# Substitutions in a nanobody against Rpo5

The target is DNA-directed RNA polymerase subunit Rpo5 from Pyrobaculum aerophilum.

Target sequence: MSRISLGVKEVTVIPREEAKELLKRMKLRPWQLPWIRASDPLAQKAGAKPGDVLKIVRESPTAGEAVVYRLVVPG

Starting nanobody, numbered sequentially along the chain: QWQLVESGGGLVQAGGSLRLSCTASGFTLRDFYTGWYRQTAGNEREWVAFIDEGGKTYYADSVKGRFTISRDNAKNTVYLQMNSLKPEDTAVYYCAAHNDSVDLPSWGQGTPVTVSS

Predicted structure:
Amino acid sequence: MSRISLGVKEVTVIPREEAKELLKRMKLRPWQLPWIRASDPLAQKAGAKPGDVLKIVRESPTAGEAVVYRLVVPG
Amino acid sequence: QWQLVESGGGLVQAGGSLRLSCTASGFTLRDFYTGWYRQTAGNEREWVAFIDEGGKTYYADSVKGRFTISRDNAKNTVYLQMNSLKPEDTAVYYCAAHNDSVDLPSWGQGTPVTVSS
């Protein structure tokens, strides 16, 4: 079981334009994100394609929920 | 300290060819999913070609049939052979590598490619 899938509540693809604006407010570029392959079960569940940004909502021991973003890469 | 260094960029006329190199130090590229991105002015980086740990390759539609990614494990180097170059291929090309053992990808400094019409 991968660390990414453990405790996942929700996984969605963020539209390209929305992802750029969201990450810009966080002072990040999409390319600075950790990668997730398009074949990963989470990416498949969300229908993600290479170049998409995947939003993953996870359970967090300290915050109740944590939102992480990953860049979908080919493979 | 982990580093990726790109080389081989330059100025070339449309229809020409260039080969980019990306050499890693501090880690073994064979164990990493490695790829090339490119960036034009005012835009985000976009993926171009990737090679996985087992040697399987992936290409963006815009470069299929013209670009070839390969890896030389003995030299710890990934190459991008770019043939039939077009002005729209003009960009800064970046090498990047990632695997499940690290949190964030490693990136090179970029090598500029200009294709004149």
């Amino acid at each position: 079981m991968s660390r990414i899938s453990l405790g996942v509540k929700e996984v969605t693809v963020i539209p390209r334009e929305e992802a750029k604006e969201l990450l810009k407010r966080m002072k990040l570029r999409p390319w600075q994100l950790p990668w997730i392959r398009a074949s990963d079960p989470l990416a498949q569940k969300a229908g993600a394609k290479p170049g998409d940004v995947l939003k993953i909502v996870r359970e967090s021991p300290t915050a109740g929920e944590a939102v992480v973003y990953r860049l979908v890469v080919p493979g | 300290q982990w580093q990726l260094v790109e080389s081989g960029g330059g100025l070339v006329q449309a229809g020409g060819s260039l080969r980019l190199s990306c050499t890693a130090s501090g880690f073994t590229l064979r164990d990493f999913y490695t790829g090339w991105y490119r960036q034009t002015a005012g835009n985000e980086r976009e993926w171009v070609a990737f090679i996985d740990e087992g040697g399987k390759t992936y290409y963006a539609d815009s470069v299929k049939g013209r670009f070839t990614i390969s890896r030389d494990n003995a030299k710890n180097t990934v190459y991008l052979q770019m043939n039939s170059l077009k002005p729209e291929d003009t960009a800064v090309y970046y090498c990047a590598a990632h695997n499940d053992s690290v949190d964030l990808p490693s990136w090179g400094q970029g090598t500029p490619v200009t294709v004149s019409s």

All structures and outcomes here come from calculation, with nothing measured at the bench.

## Mutant 1

Thr57→Leu, in the binder's CDR2, leaves predicted binding about the same. Neither side chain keeps a contact with the target, so the added hydrophobic surface seems to have no partner. The starting design stays.

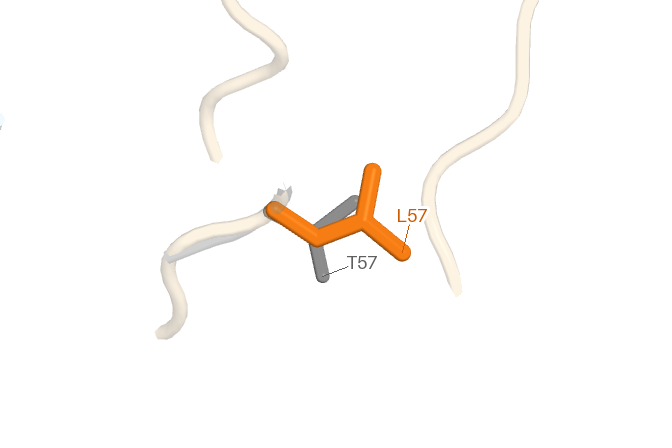
Thr57→Leu, with the old side chain gray and the new one orange; target residues, otherwise blue, are too distant to be drawn. The close-ups each come from a single predicted structure, whose polar contacts are dashed; some don't hold up in repeat predictions, and the text doesn't count them.

## Mutant 2

Tyr33→Leu, in CDR1, is predicted to stabilize the complex. Tyrosine lies against target Trp35, Arg37, Val73 and Pro74 and hydrogen-bonds to the Pro74 backbone. Leucine keeps only Trp35 and Arg37, so a smaller nonpolar side chain may fit there more comfortably despite reaching less. Leu33 is carried forward.

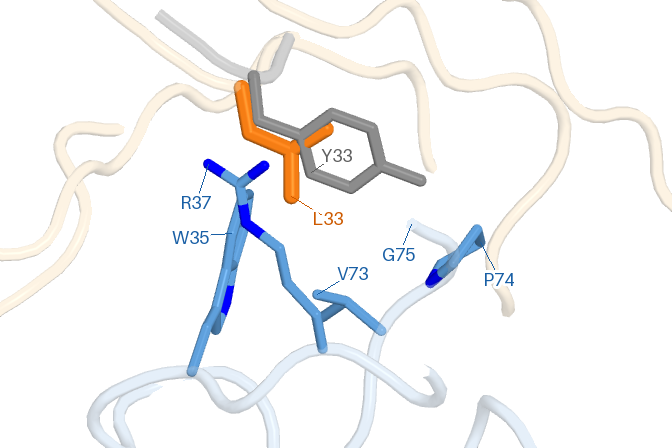
Tyr33→Leu beside target Trp35, Arg37, Val73 and Pro74.

## Mutant 3

With Arg30→Ser in CDR1 and Leu104→Arg in CDR3, predicted affinity rises. Position 30 has no lasting target contact either way, while position 104 trades packing against target Pro34 for a glancing touch on Gln32. These contacts do not explain the gain. Both substitutions are kept.

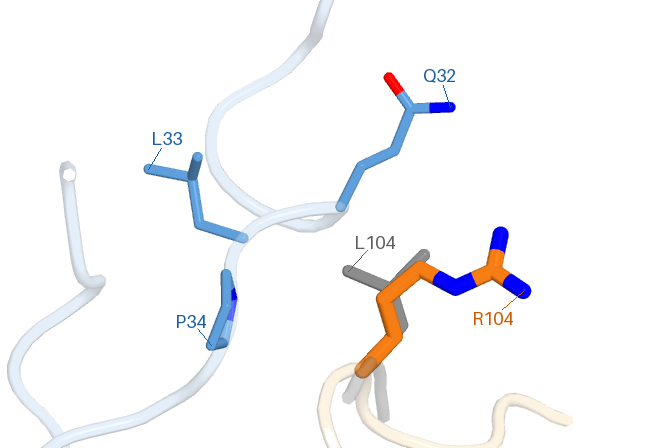
Leu104→Arg near target Gln32, Leu33 and Pro34.

## Mutant 4

The CDR3 pair Asp103→Tyr and Pro105→Ile is disfavored by the calculation. Tyr103 gains packing and a backbone hydrogen bond with target Trp35, but Ile105 only grazes this tryptophan, where proline rested against it. Binder Leu33 and Phe50 also lose Trp35, suggesting that the surrounding fit is disturbed. Both substitutions are dropped.

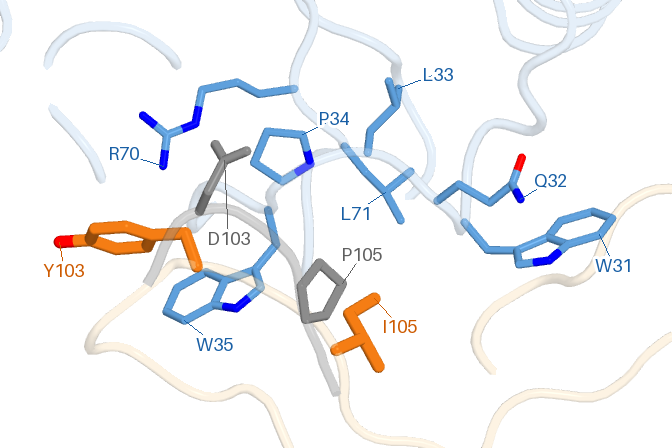
Asp103→Tyr and Pro105→Ile with target Trp31, Pro34, Trp35 and Leu71.

## Mutant 5

Glu53→Trp, in CDR2, weakens predicted binding. Glutamate forms a salt bridge with target Arg37, whereas tryptophan only lies against it. Binder Asp52 takes over the bridge and Leu33 loses its Arg37 contact, apparently a poorer arrangement. Glu53 stays.

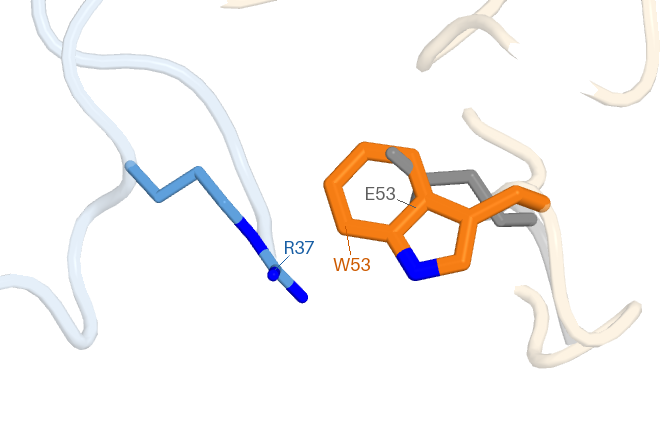
Glu53→Trp beside target Arg37.

## Mutant 6

Asp52→Thr in CDR2 and His98→Ser in CDR3 are together favored by the calculation. Threonine brushes target Gly75, where aspartate had no steady partner, and serine contacts target Trp35 as histidine did. Shedding an unpaired charge might help, but this mutant cannot separate the two effects. Both join the best design so far.

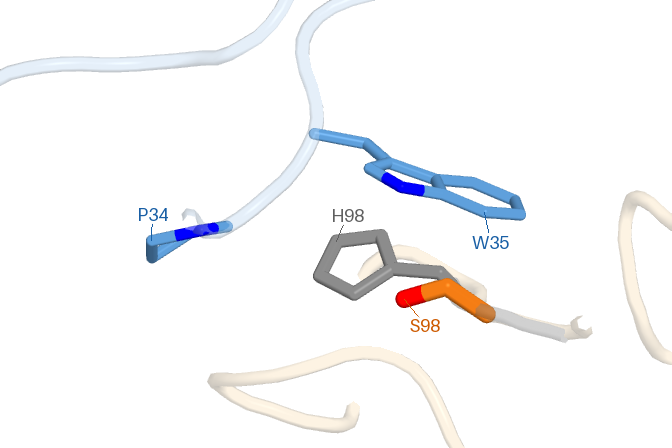
His98→Ser next to target Pro34 and Trp35.

## Mutant 7

With Ala96→Val and Arg104→Asp in CDR3, predicted affinity falls. Valine still meets target Trp35, and aspartate skims Gln32 and Pro34 as arginine did. In the binder's framework, however, Tyr37 loses target Trp35, and Glu44 loses target Lys20 and Pro30. Either extra bulk or the reversed charge could be responsible, and neither is kept.

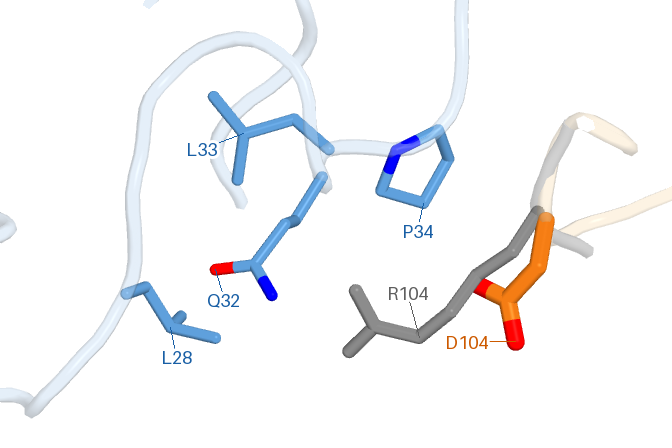
Arg104→Asp near target Leu28, Gln32, Leu33 and Pro34.

## Mutant 8

Leu33→Ile in CDR1 with Arg104→Glu in CDR3 is predicted to destabilize the complex. Isoleucine, which branches closer to the backbone, holds target Trp35 but loses Arg37. Glutamate gives up arginine's faint contacts. Either loss may matter, and new polar contacts elsewhere do not compensate. The pair is discarded.

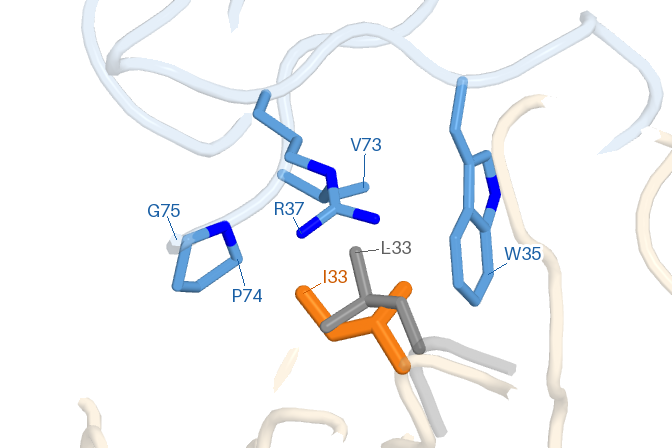
Leu33→Ile with target Trp35, Arg37, Val73 and Pro74.

## Mutant 9

The CDR3 reversion Arg104→Leu leaves predicted affinity essentially unchanged. Leucine again settles against target Pro34, which arginine only brushes. Arginine thus seems dispensable here, hinting that Ser30 contributed in mutant 3, although the background has since changed. The best design so far keeps Arg104.

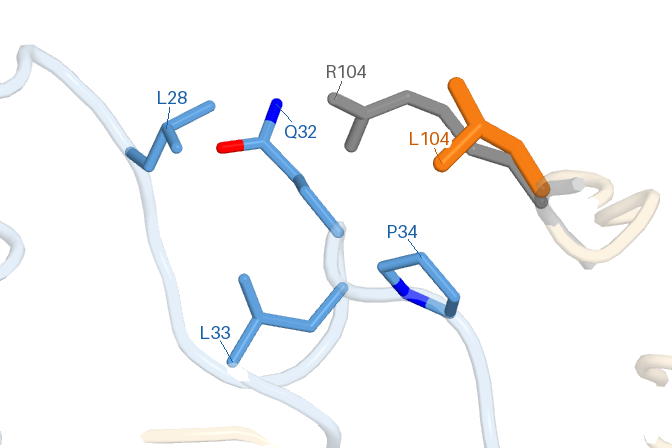
Arg104→Leu beside target Leu28, Gln32, Leu33 and Pro34.

## Mutant 10

With Thr52→Glu in CDR2 and Pro105→Trp in CDR3, predicted binding is far weaker. The binder can no longer be placed reliably, so its new contacts cannot be interpreted. Replacing the compact proline against target Trp35 with a bulky ring is a plausible cause, as is restoring an acid at position 52. Both are dropped.

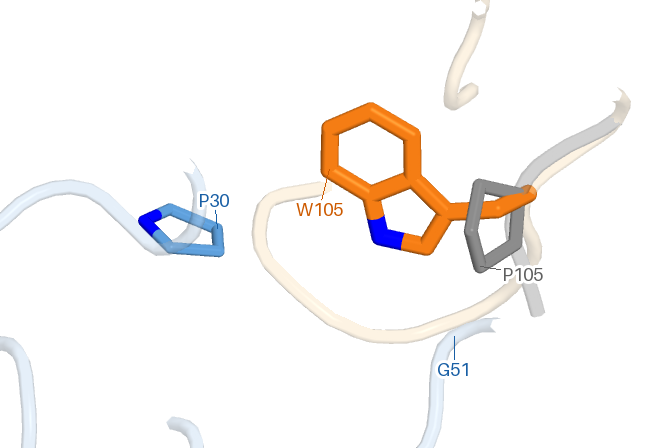
Pro105→Trp, with the old binder laid onto the new pose near target Pro30 and Gly51.

## Mutant 11

Asp103→Leu and Arg104→Tyr, both in CDR3, are neutral in the calculation. Position 103 still only grazes target Pro34, while Tyr104 lies against it. Covering this proline appears to offer little, and the best design so far stands.

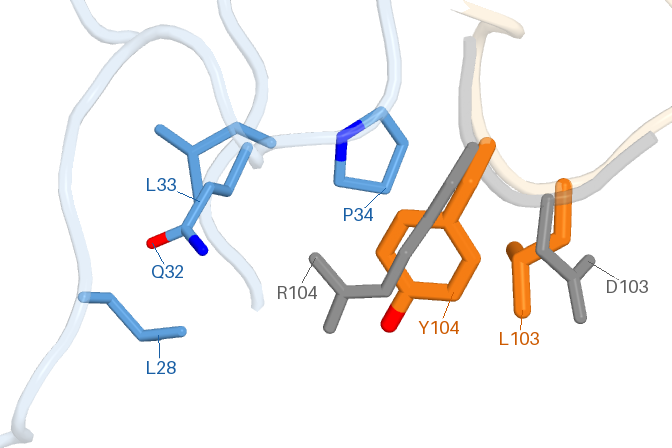
Asp103→Leu and Arg104→Tyr near target Leu28, Gln32, Leu33 and Pro34.

## Mutant 12

Leu33→Trp, in CDR1, lowers predicted affinity. Tryptophan retains target Trp35 and Arg37 and extends to Val73. As with the original tyrosine, a wider reach fares worse, suggesting that aromatic bulk suits this spot less well. Leu33 stays.

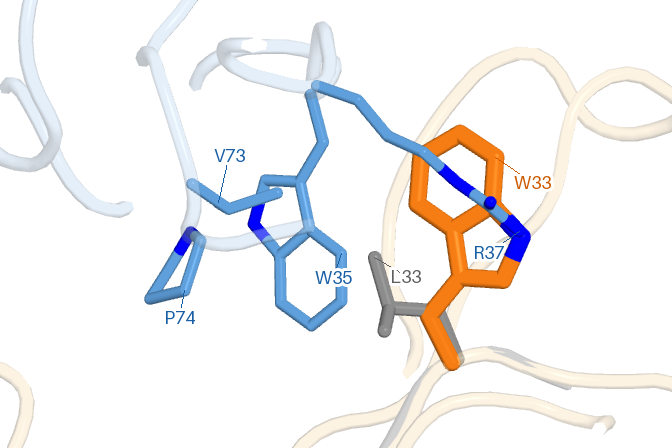
Leu33→Trp among target Trp35, Arg37, Val73 and Pro74.

## Mutant 13

Combining Leu33→Tyr in CDR1 with Ser98→Tyr in CDR3 is predicted to destabilize the complex. Tyr33 regains target Val73 and Pro74 and hydrogen-bonds to the backbone of Pro74 and Gly75. Tyr98 keeps target Trp35, adding Pro34 and a hydrogen bond to Arg70. The richer contacts do not explain the loss, though it agrees with mutant 2. Neither tyrosine is adopted.

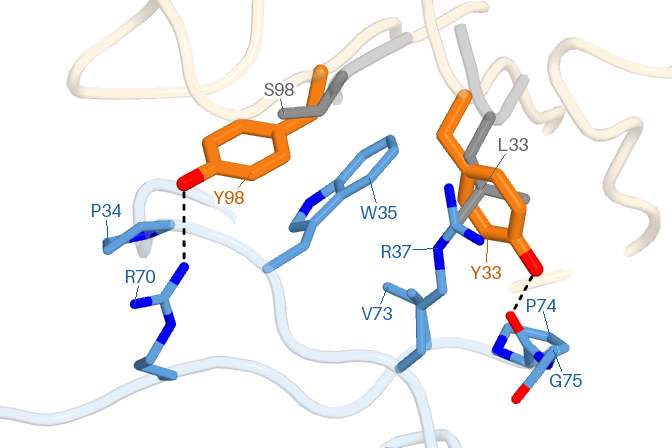
Leu33→Tyr and Ser98→Tyr with target Pro34, Trp35, Arg37, Arg70, Pro74 and Gly75.

## Mutant 14

Thr52→Gln in CDR2 with Arg104→Met in CDR3 is disfavored by the calculation. Glutamine skims target Arg37 as well as Gly75, and methionine replaces arginine's light touches with packing against target Leu33 and Pro34. Since leucine is tolerated at 104, glutamine is the likelier cause, but it is not tested alone. The pair is set aside.

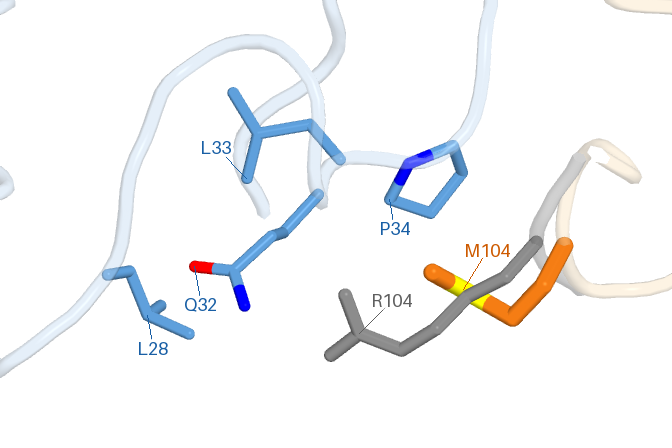
Arg104→Met beside target Leu28, Gln32, Leu33 and Pro34.

## Mutant 15

After the CDR3 reversion Ser98→His, predicted binding is about as strong as before. Both residues rest against target Trp35. Their interchangeability points to Asp52→Thr as the probable source of the gain in mutant 6. Ser98 is retained.

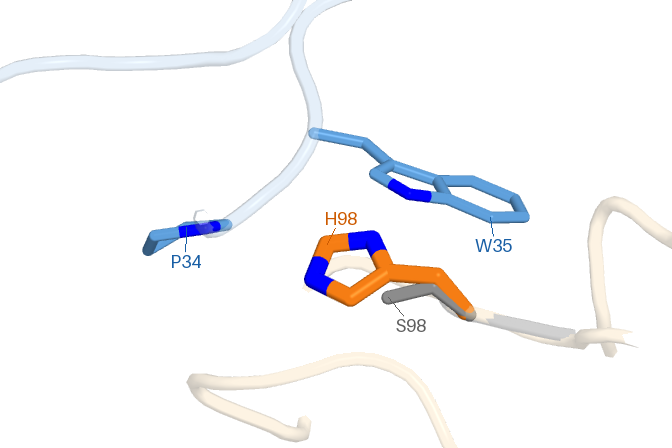
Ser98→His next to target Pro34 and Trp35.

## Mutant 16

Thr28→Leu in CDR1 and Ser101→Tyr in CDR3 leave predicted affinity level. Position 28 stays off the target, and Tyr101 only just reaches target Arg3. Binder Asp100 gains a salt bridge with target Arg37, which also appears without a net benefit in mutants 7 to 9. Neither substitution is kept.

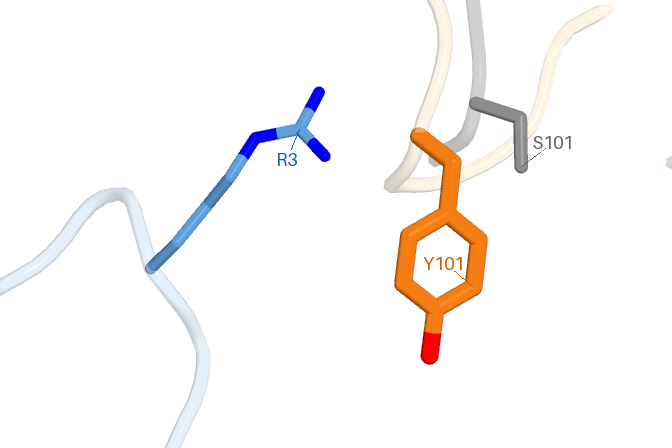
Ser101→Tyr near target Arg3.

## The best design and what Rpo5 wants

The best design overall is mutant 6: QWQLVESGGGLVQAGGSLRLSCTASGFTLSDFLTGWYRQTAGNEREWVAFITEGGKTYYADSVKGRFTISRDNAKNTVYLQMNSLKPEDTAVYYCAASNDSVDRPSWGQGTPVTVSS

It carries Arg30→Ser, Tyr33→Leu, Asp52→Thr, His98→Ser and Leu104→Arg. Its predicted binding is far stronger than the starting design's, and its interface is modelled with confidence.

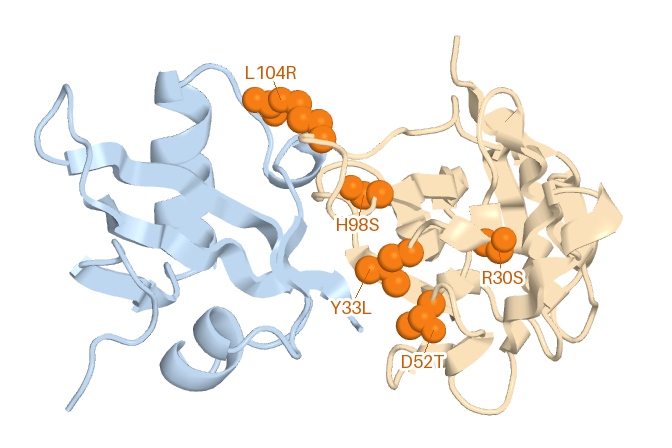
The final complex, with the target pale blue, the binder pale orange and the side chains that differ from the start as orange spheres.

The predictions favor a binder that surrounds target Trp35 without crowding it. Binder Tyr37 and Phe50 supply aromatic surfaces, while Leu33, Ala96, Ser98 and Pro105 fit around them. Leucine is preferred over tyrosine or tryptophan at 33, and either serine or histidine serves at 98. Ala96 and Pro105 look worth preserving, although their larger replacements are disfavored only in paired substitutions.

Around this center, binder Arg45 and Trp107 hold target Trp31, and binder Glu44 lies against target Lys20 and Pro30. The binder's aromatic Trp47, Phe50 and Tyr58 cover target Pro74 and its neighbors. These positions are never varied, so their value is inferred from contacts alone. Facing target Arg37, the calculation prefers the complementary charge of binder Glu53 to a tryptophan, probably with a small, neutral threonine at 52.

Binder position 104 accepts arginine, leucine or, alongside Leu103, tyrosine, whereas both double mutants with an acid there are disfavored. Extra hydrophobic surface at peripheral positions 28, 57 and 101 brings no predicted gain. Above all, the predictions favor keeping the compact fit around target Trp35 and Arg37 over adding bulk to reach more contacts.